A minibinder for a bacterial phosphoesterase HXTX domain-containing protein

A protein surface built largely from loops presents a mixed chemical problem. Aromatic rings and prolines offer nonpolar faces to cover, while the charged side chains and backbone groups beside them need new partners if they lose their water. The site considered here, on a bacterial phosphoesterase HXTX domain-containing protein, is of this kind, and its partner is a three-helix minibinder of 65 residues. All structures and outcomes described are computed predictions, plausible but untested by measurement.

Target sequence: MATSYEADIGHWEDWQKAYRFGIFLILPPDPPLTQVNALRSKHDPRGQSICEAHISLTIPLARPLGEADWSELESIASGVQPFSIRYGPLMNYLPHPGVCLVIQPQNELDRLRGALETASVFEGAPARKYPFSAHMTIAEFISAEQTESLMGELAGVAPKGVFACTGVSYVVPDAGFHFTERRRLELAR

Starting binder sequence: SKLKLDYQERKQFMIALNLYALEQGLKFTNEDYEEIKEIYKEPATLEDTLKDMKRAVKIILERRQ

This is the structural model for those sequences.
Amino acid sequence: MATSYEADIGHWEDWQKAYRFGIFLILPPDPPLTQVNALRSKHDPRGQSICEAHISLTIPLARPLGEADWSELESIASGVQPFSIRYGPLMNYLPHPGVCLVIQPQNELDRLRGALETASVFEGAPARKYPFSAHMTIAEFISAEQTESLMGELAGVAPKGVFACTGVSYVVPDAGFHFTERRRLELAR
Amino acid sequence: SKLKLDYQERKQFMIALNLYALEQGLKFTNEDYEEIKEIYKEPATLEDTLKDMKRAVKIILERRQ
Repeated sequence: MATSYEADIGHWEDWQKAYRFGIFLILPPDPPLTQVNALRSKHDPRGQSICEAHISLTIPLARPLGEADWSELESIASGVQPFSIRYGPLMNYLPHPGVCLVIQPQNELDRLRGALETASVFEGAPARKYPFSAHMTIAEFISAEQTESLMGELAGVAPKGVFACTGVSYVVPDAGFHFTERRRLELAR
Repeated sequence: SKLKLDYQERKQFMIALNLYALEQGLKFTNEDYEEIKEIYKEPATLEDTLKDMKRAVKIILERRQ
């Protein structure tokens, strides 16, 4: 199965261009999917239009995903047992504006990410300088003042719960930089 | 004292820093965030980033004593 990618990305912001060939992330099921999407739509419509509620997992691909690459990733994913993901509490990360839900357990997510990133499609990627800390963003394209206001508004009422991680989604942006799921890896049954 | 990271790098660093602080029972004030800007250095490696994170939290915790 061939995946198509945007050919003309010159109008994207520089940070967006790195995502041309997509990324692997975790899409929450309902009820957190609907709950978080509603908040994202209200408080950060730009962020919501880019991608629905999600937990980023891997670095972006530097090249197109081939069928051999997919088969390799399927083999890797099938060796990873499903695990529970906890979402919440609410957190900000000022002075960088934005509000997210804390995602745990980090060790299980690190193990899943580490396994997937051994795949050949990730070879030659620059060495990671920053830890990937699992989170589910509610709003990021807002001001610092709006960040503080949103923390107060959602105090005690932000979504919080648990869901099973049974798979990982391959998402690819279109011309407008809107990510949609193209394929899904299933973890061990 | 100026962060010269691209958007994604700065976001990733600040999320990691705040999660580490939360694990230590620390809630940053606005003054804490201004101080973090002064002690953050552009990392060359993941190890340097983790070191800078721990140093920032240590300084703030010590000040509150």

In the starting model, the binder's first helix makes most of the contacts. Its Tyr7 and Lys11 engage target His96 and Glu140, while its Met14, Ile15, Asn18 and Leu19 cover the region around target Met91 and Tyr93. Binder residues from the first and third helices and the loops gather around target Lys129, Tyr130 and Pro131. Each candidate carries one or two binder mutations and is compared with the reference, the best design up to that point.

The first candidate carries R10W, replacing a first-helix arginine that only grazes target His96. The mutation is predicted to be neutral and is not kept. Tryptophan does lie against the histidine, but this peripheral contact apparently adds little.

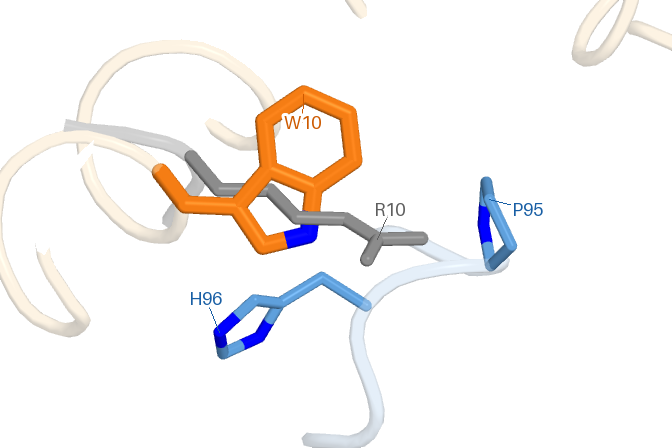
R10W near target Pro95 and His96, with the old side chain in gray, the new one in orange and target residues in blue. Each close-up shows one of several predicted models, with close polar atoms joined by dashes; the description keeps to bonds found in a majority of the models.

N18K replaces an asparagine farther along the same helix that rests on target Tyr93. Predicted binding is essentially unchanged, and the reference stands. The lysine reaches target Met91 as well as Tyr93 and hydrogen bonds to Asn92 and the backbone of Leu94. The cost of desolvating and ordering a flexible, charged side chain may cancel these gains.

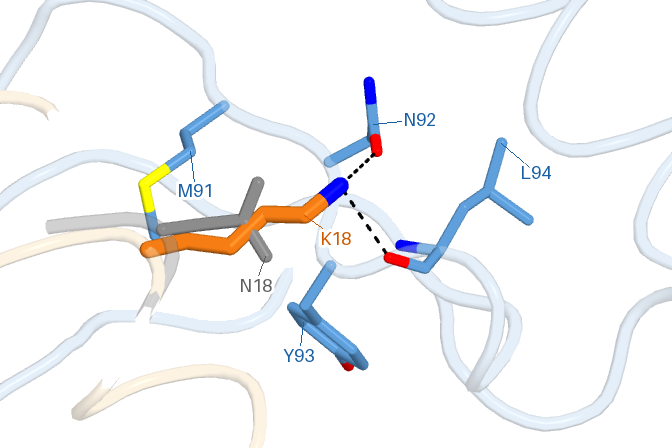
N18K beside target Met91, Asn92, Tyr93 and Leu94.

M14K/L19F changes a methionine lying across target Tyr93, Pro95 and His96, and a leucine touching target Met91 and Val102. The pair is predicted to diminish binding and is discarded. Binder Lys14 hydrogen bonds to target Asn92 and the Leu94 backbone but leaves Pro95 and His96. The phenylalanine extends to target Gln106, Ser133 and Ala134, and binder Asn18 loses its contact with Tyr93. Either a partly buried charge or crowding by the ring could be responsible.

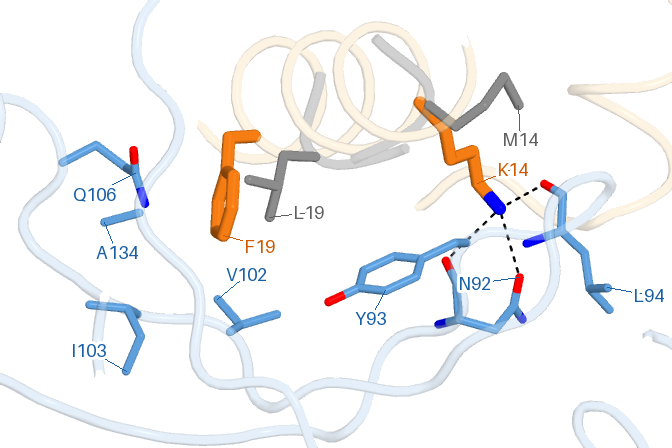
M14K/L19F among target residues including Asn92, Tyr93, Leu94, Val102 and Gln106.

In F13L, the residue replaced is a first-helix phenylalanine set against target Tyr130. The predicted effect is neutral, so phenylalanine stays. Leucine touches the same tyrosine, which suggests that this contact needs nonpolar surface but not necessarily a second aromatic ring.

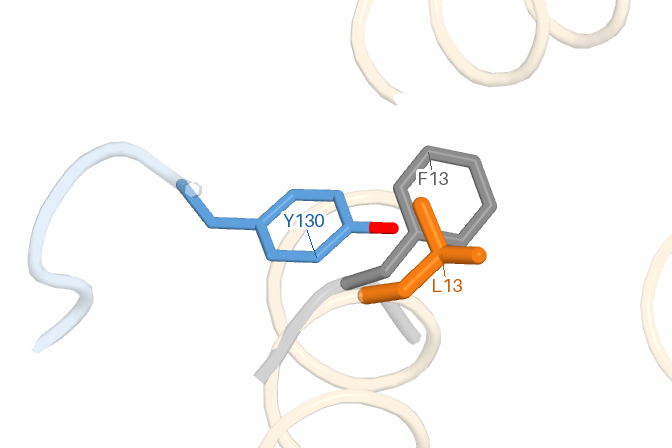
F13L next to target Tyr130.

K11Q/Q12N alters two neighbors in the first helix. The lysine touches target His96 and forms a salt bridge with Glu140, and the glutamine touches target Phe132. The pair is predicted to leave binding about the same and is not adopted. Binder Gln11 hydrogen bonds to target Tyr93 and Glu140, while binder Asn12 keeps the Phe132 contact and bonds to His135 and the Ser133 backbone. These neutral hydrogen bonds may compensate for the lost ion pair.

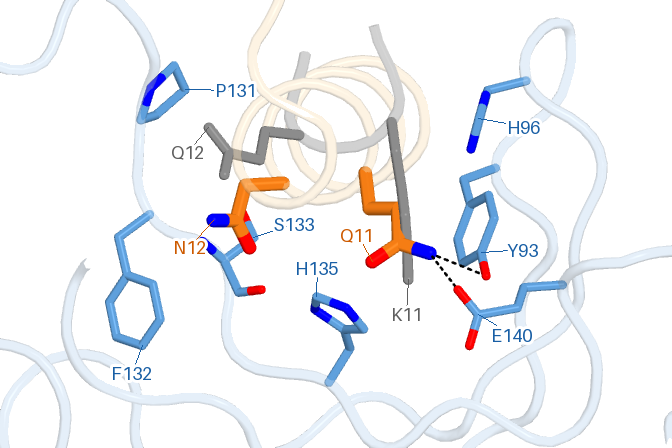
K11Q/Q12N with target Tyr93, His96, Phe132, Ser133, His135 and Glu140.

N18I puts a branched hydrocarbon in place of the asparagine on target Tyr93. It is predicted to be deleterious and is dropped. Isoleucine still touches Tyr93, but binder Leu19 parts from target Val102. A likely explanation is that isoleucine offers no hydrogen bond to the nearby target backbone, and its branching may also disturb the adjacent packing.

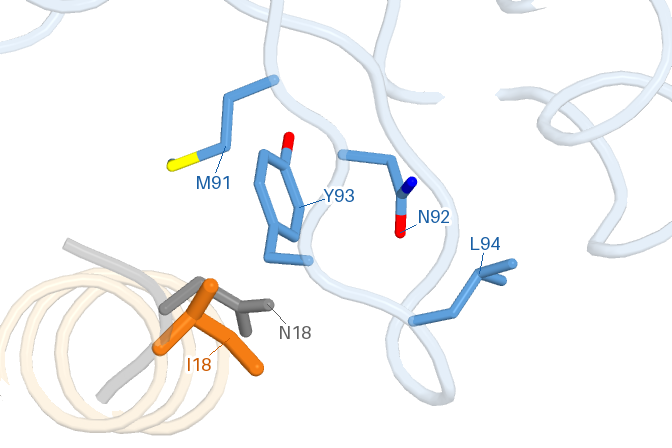
N18I beside target Met91, Asn92, Tyr93 and Leu94.

Q12M exchanges the glutamine on target Phe132 for a nonpolar side chain of similar length. Binding is predicted to hold steady, and the reference is unchanged. Methionine touches both Phe132 and His135 of the target, so the position seems to tolerate a nonpolar residue without rewarding it.

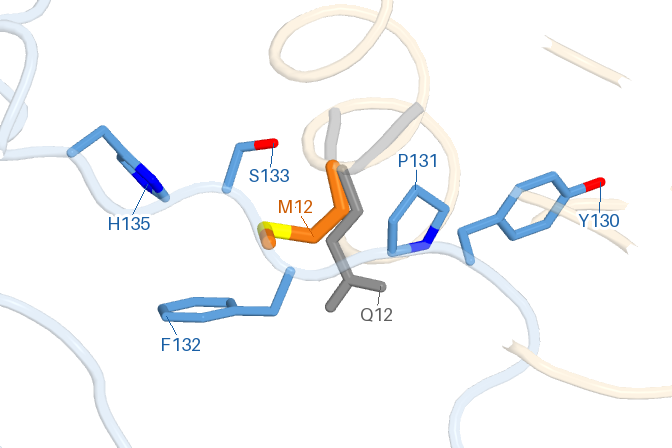
Q12M near target Pro131, Phe132, Ser133 and His135.

L46V shortens a binder loop residue that contacts target Lys129, Tyr130 and Pro131. This mutation is predicted to be neutral and is left behind. Valine reaches the same residues, which probably explains the tolerance. Around target Lys129, binder Glu9 gains a salt bridge while binder Thr49 loses its hydrogen bond to the backbone.

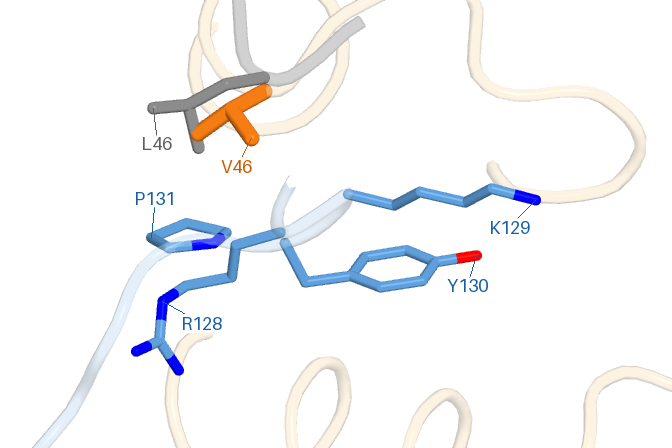
L46V alongside target Arg128, Lys129, Tyr130 and Pro131.

A16V enlarges the first-helix alanine that sits on target Pro131. No appreciable change in binding is predicted, and alanine remains. Valine adds a contact with target Ser133, and a few contacts appear elsewhere. There seems to be room for a slightly larger residue, but little to gain by filling it.

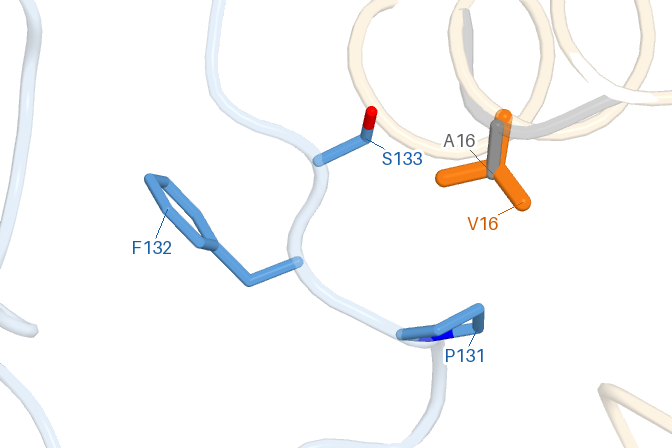
A16V near target Pro131, Phe132 and Ser133.

Y7V/M14L replaces a tyrosine that touches target His96 and Phe141 and hydrogen bonds to Glu140, together with the methionine on target Tyr93, Pro95 and His96. The combination is predicted to be neutral and is not retained. Valine merely brushes His96, and leucine keeps Pro95 and His96 but gives up Tyr93. The contacts do not explain why these losses cost so little.

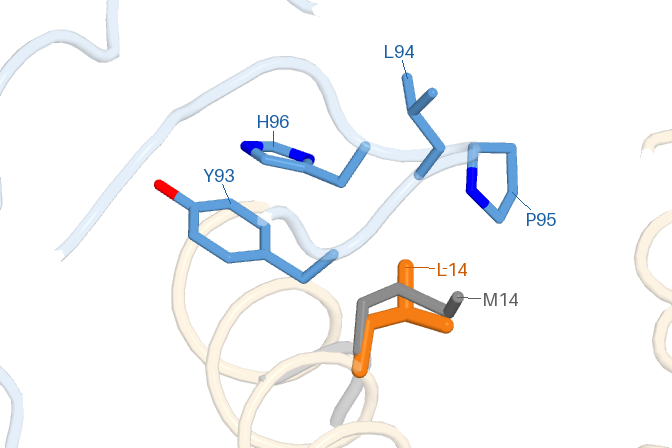
The M14L mutation with target Tyr93, Leu94, Pro95 and His96.

N18H introduces an imidazole ring where asparagine rests on target Tyr93. It is predicted to boost binding greatly, and this candidate becomes the reference. The histidine lies against target Met91 and Tyr93 and hydrogen bonds to the backbone of both Asn92 and Leu94. Elsewhere, binder Gln8 gains a contact with target Tyr19. Histidine plausibly succeeds by combining a flat packing surface with nitrogens that can donate and accept hydrogen bonds. Isoleucine lacks those polar atoms, asparagine has less reach and surface, and lysine makes similar contacts only with a flexible, charged chain.

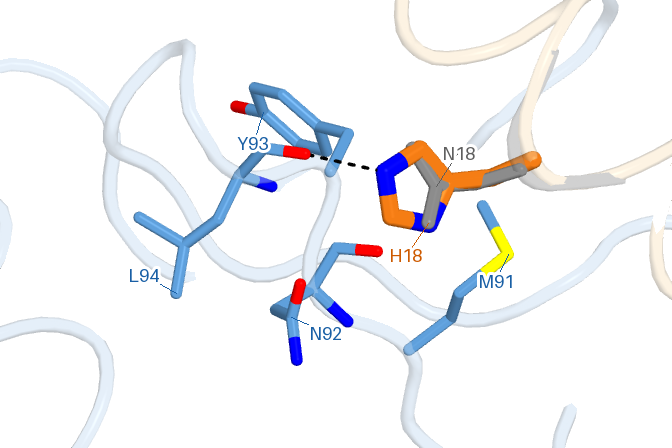
N18H beside target Met91, Asn92, Tyr93 and Leu94.

On this background, I36G removes a second-helix side chain that has no persistent contact with the target. The mutation is predicted to be deleterious and is rejected. Glycine makes no contact either, and binder Tyr33 loses its hold on target Leu94. The effect is probably indirect, since glycine favors helices poorly and may leave the bundle less well packed.

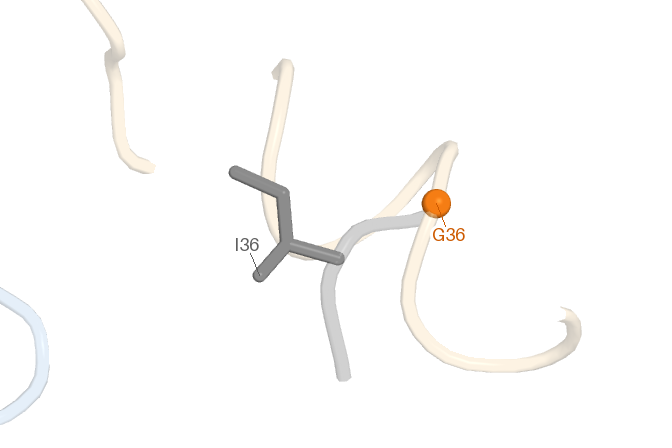
I36G, with the old binder superimposed on the new pose and no target residue near enough to draw.

Q12N/H18K changes two first-helix positions. In the current reference, the glutamine touches target Tyr130 and hydrogen bonds with Ser133, while the histidine spans target Met91 to Leu94. The pair is predicted to diminish binding, and neither mutation is kept. Asparagine retains Tyr130 but loses the Ser133 bonds. Lysine still bonds to Asn92 and the Leu94 backbone, but no longer to the Asn92 backbone. Losing histidine is a plausible cause, although this candidate cannot separate the two mutations.

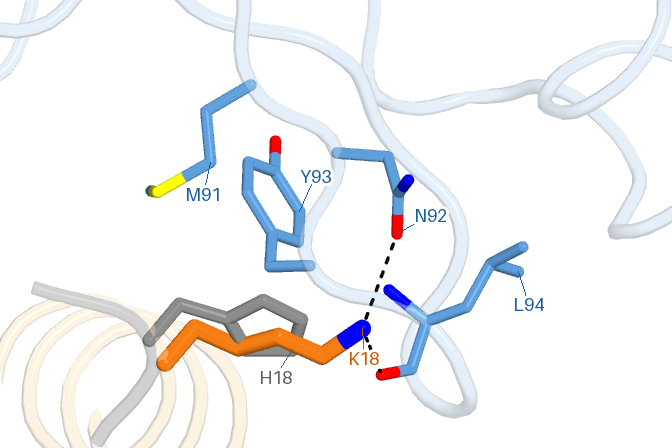
The H18K mutation of the pair, with target Met91, Asn92, Tyr93 and Leu94.

L5F/Q12N combines the same shortening of the glutamine at target Tyr130 and Ser133 with a change in the binder's N-terminal loop. There Leu5, which initially touches target Tyr130, has no lasting contact in the current reference. The pair is predicted to be beneficial, and both mutations join His18 in a new reference. Binder Phe5 reaches target Tyr130, and binder Asn12 touches Tyr130 and Phe132 without the Ser133 bonds. Fuller coverage of this target loop may account for the gain, but neither mutation is tested alone.

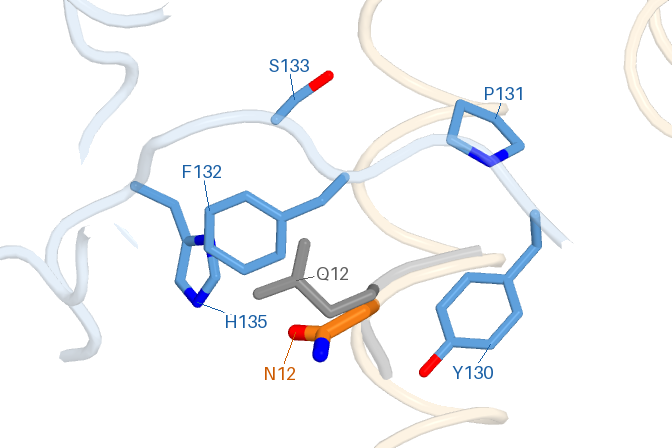
The Q12N mutation near target Tyr130, Pro131, Phe132 and Ser133.

L50G strips away a third-helix side chain that lies on target Pro131. It is predicted to diminish binding, so leucine is retained. Glycine no longer reaches the target, and a new salt bridge from binder Glu9 to target Lys129 does not make up the difference. Lost nonpolar contact and a less stable helix may both contribute.

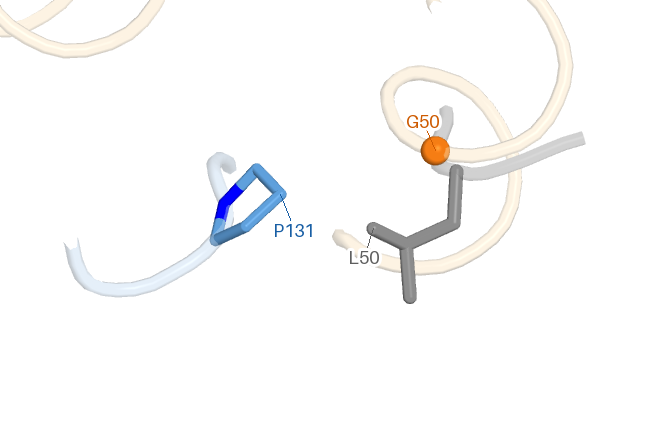
L50G next to target Pro131.

H18K, now made alone, replaces the histidine that contacts target Met91, Tyr93 and Leu94 and bonds to the backbone of Asn92 and Leu94. It is predicted to be strongly deleterious, and histidine stays. Lysine keeps Tyr93 and bonds to Asn92 and the Leu94 backbone, but loses the Asn92 backbone bond and the packing against Met91 and Leu94. Binder Leu22, Tyr33 and Leu46 also lose contacts. This supports the inference that the ring's shape and bonding geometry matter more than polarity alone.

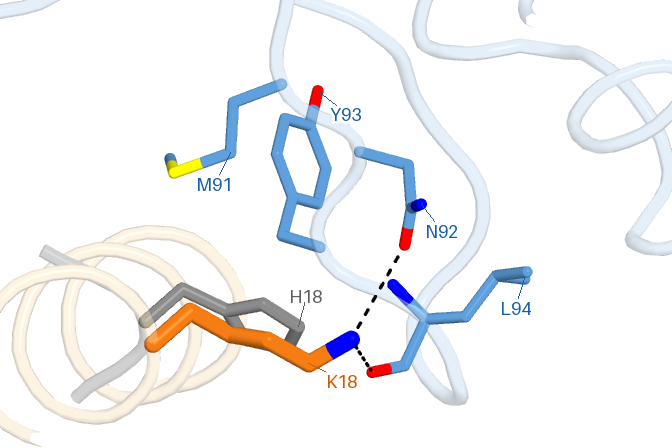
H18K beside target Met91, Asn92, Tyr93 and Leu94.

I60F replaces a third-helix isoleucine that makes no sustained contact with the target. It is predicted to boost binding and is carried forward. Phenylalanine also stays off the target. At target Lys129, the backbone of binder Lys4 gains a hydrogen bond and binder Glu9 gains packing and a salt bridge, while binder Leu22, Tyr33 and Leu46 give up contacts. The larger residue may adjust how the helices sit together, but the contacts do not establish a cause.

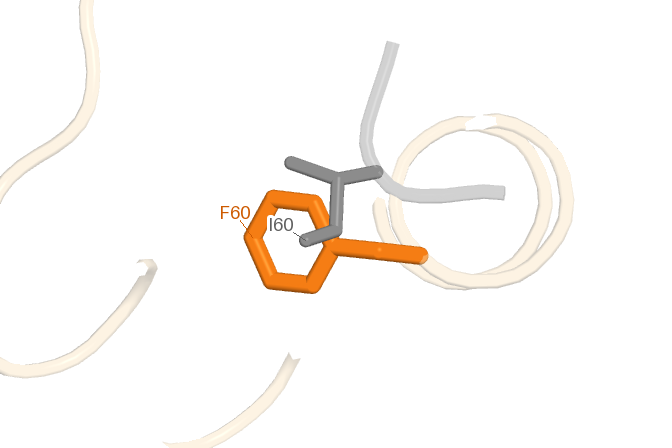
I60F, with the old binder superimposed on the new pose and no target residue near enough to draw.

The best design overall is therefore L5F/Q12N/N18H/I60F, which is predicted to bind far better than the starting binder.

Final binder sequence: SKLKFDYQERKNFMIALHLYALEQGLKFTNEDYEEIKEIYKEPATLEDTLKDMKRAVKIFLERRQ

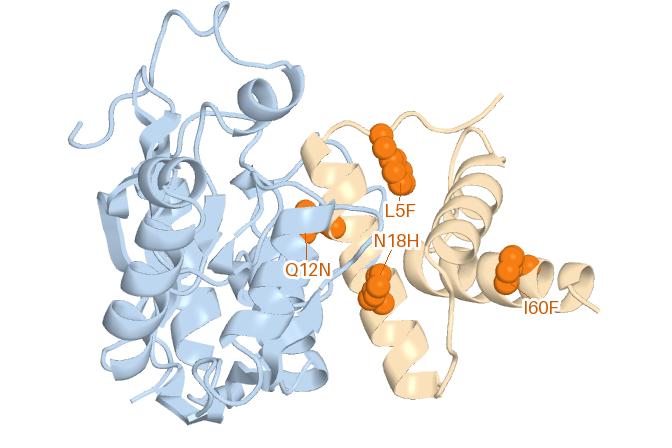
The whole final complex, with the target in pale blue, the binder in pale orange and side chains that differ from the start as orange spheres.

For this target, the predictions most clearly favor histidine at binder position 18, where a compact polar ring can cover target Met91 and Tyr93 while bonding to the backbone of Asn92 and Leu94. Around it, the favored design keeps nonpolar Met14, Ile15 and Leu19 over target Met91, Tyr93, Pro95 and Val102. Binder Tyr7 and Lys11 supply polar partners for target Glu140, although each can be replaced, within a double mutation, at little predicted cost.

At the target loop from Lys129 to Pro131, the predictions favor largely nonpolar cover from the binder: phenylalanine or leucine at 13, alanine or valine at 16, leucine or valine at 46, and leucine at 50. They also favor binder Phe5 and Asn12 as a pair, with Phe5 lying against target Lys129 in the final model, and Phe60 away from the interface. They disfavor isoleucine or lysine in place of the histidine at 18, the combination of Lys14 and Phe19, and glycine at helical positions 36 and 50. Extra contacts alone often leave predicted binding unchanged, and the preference appears to be for side chains that match both the shape and the polarity of the site, held on a well-packed bundle.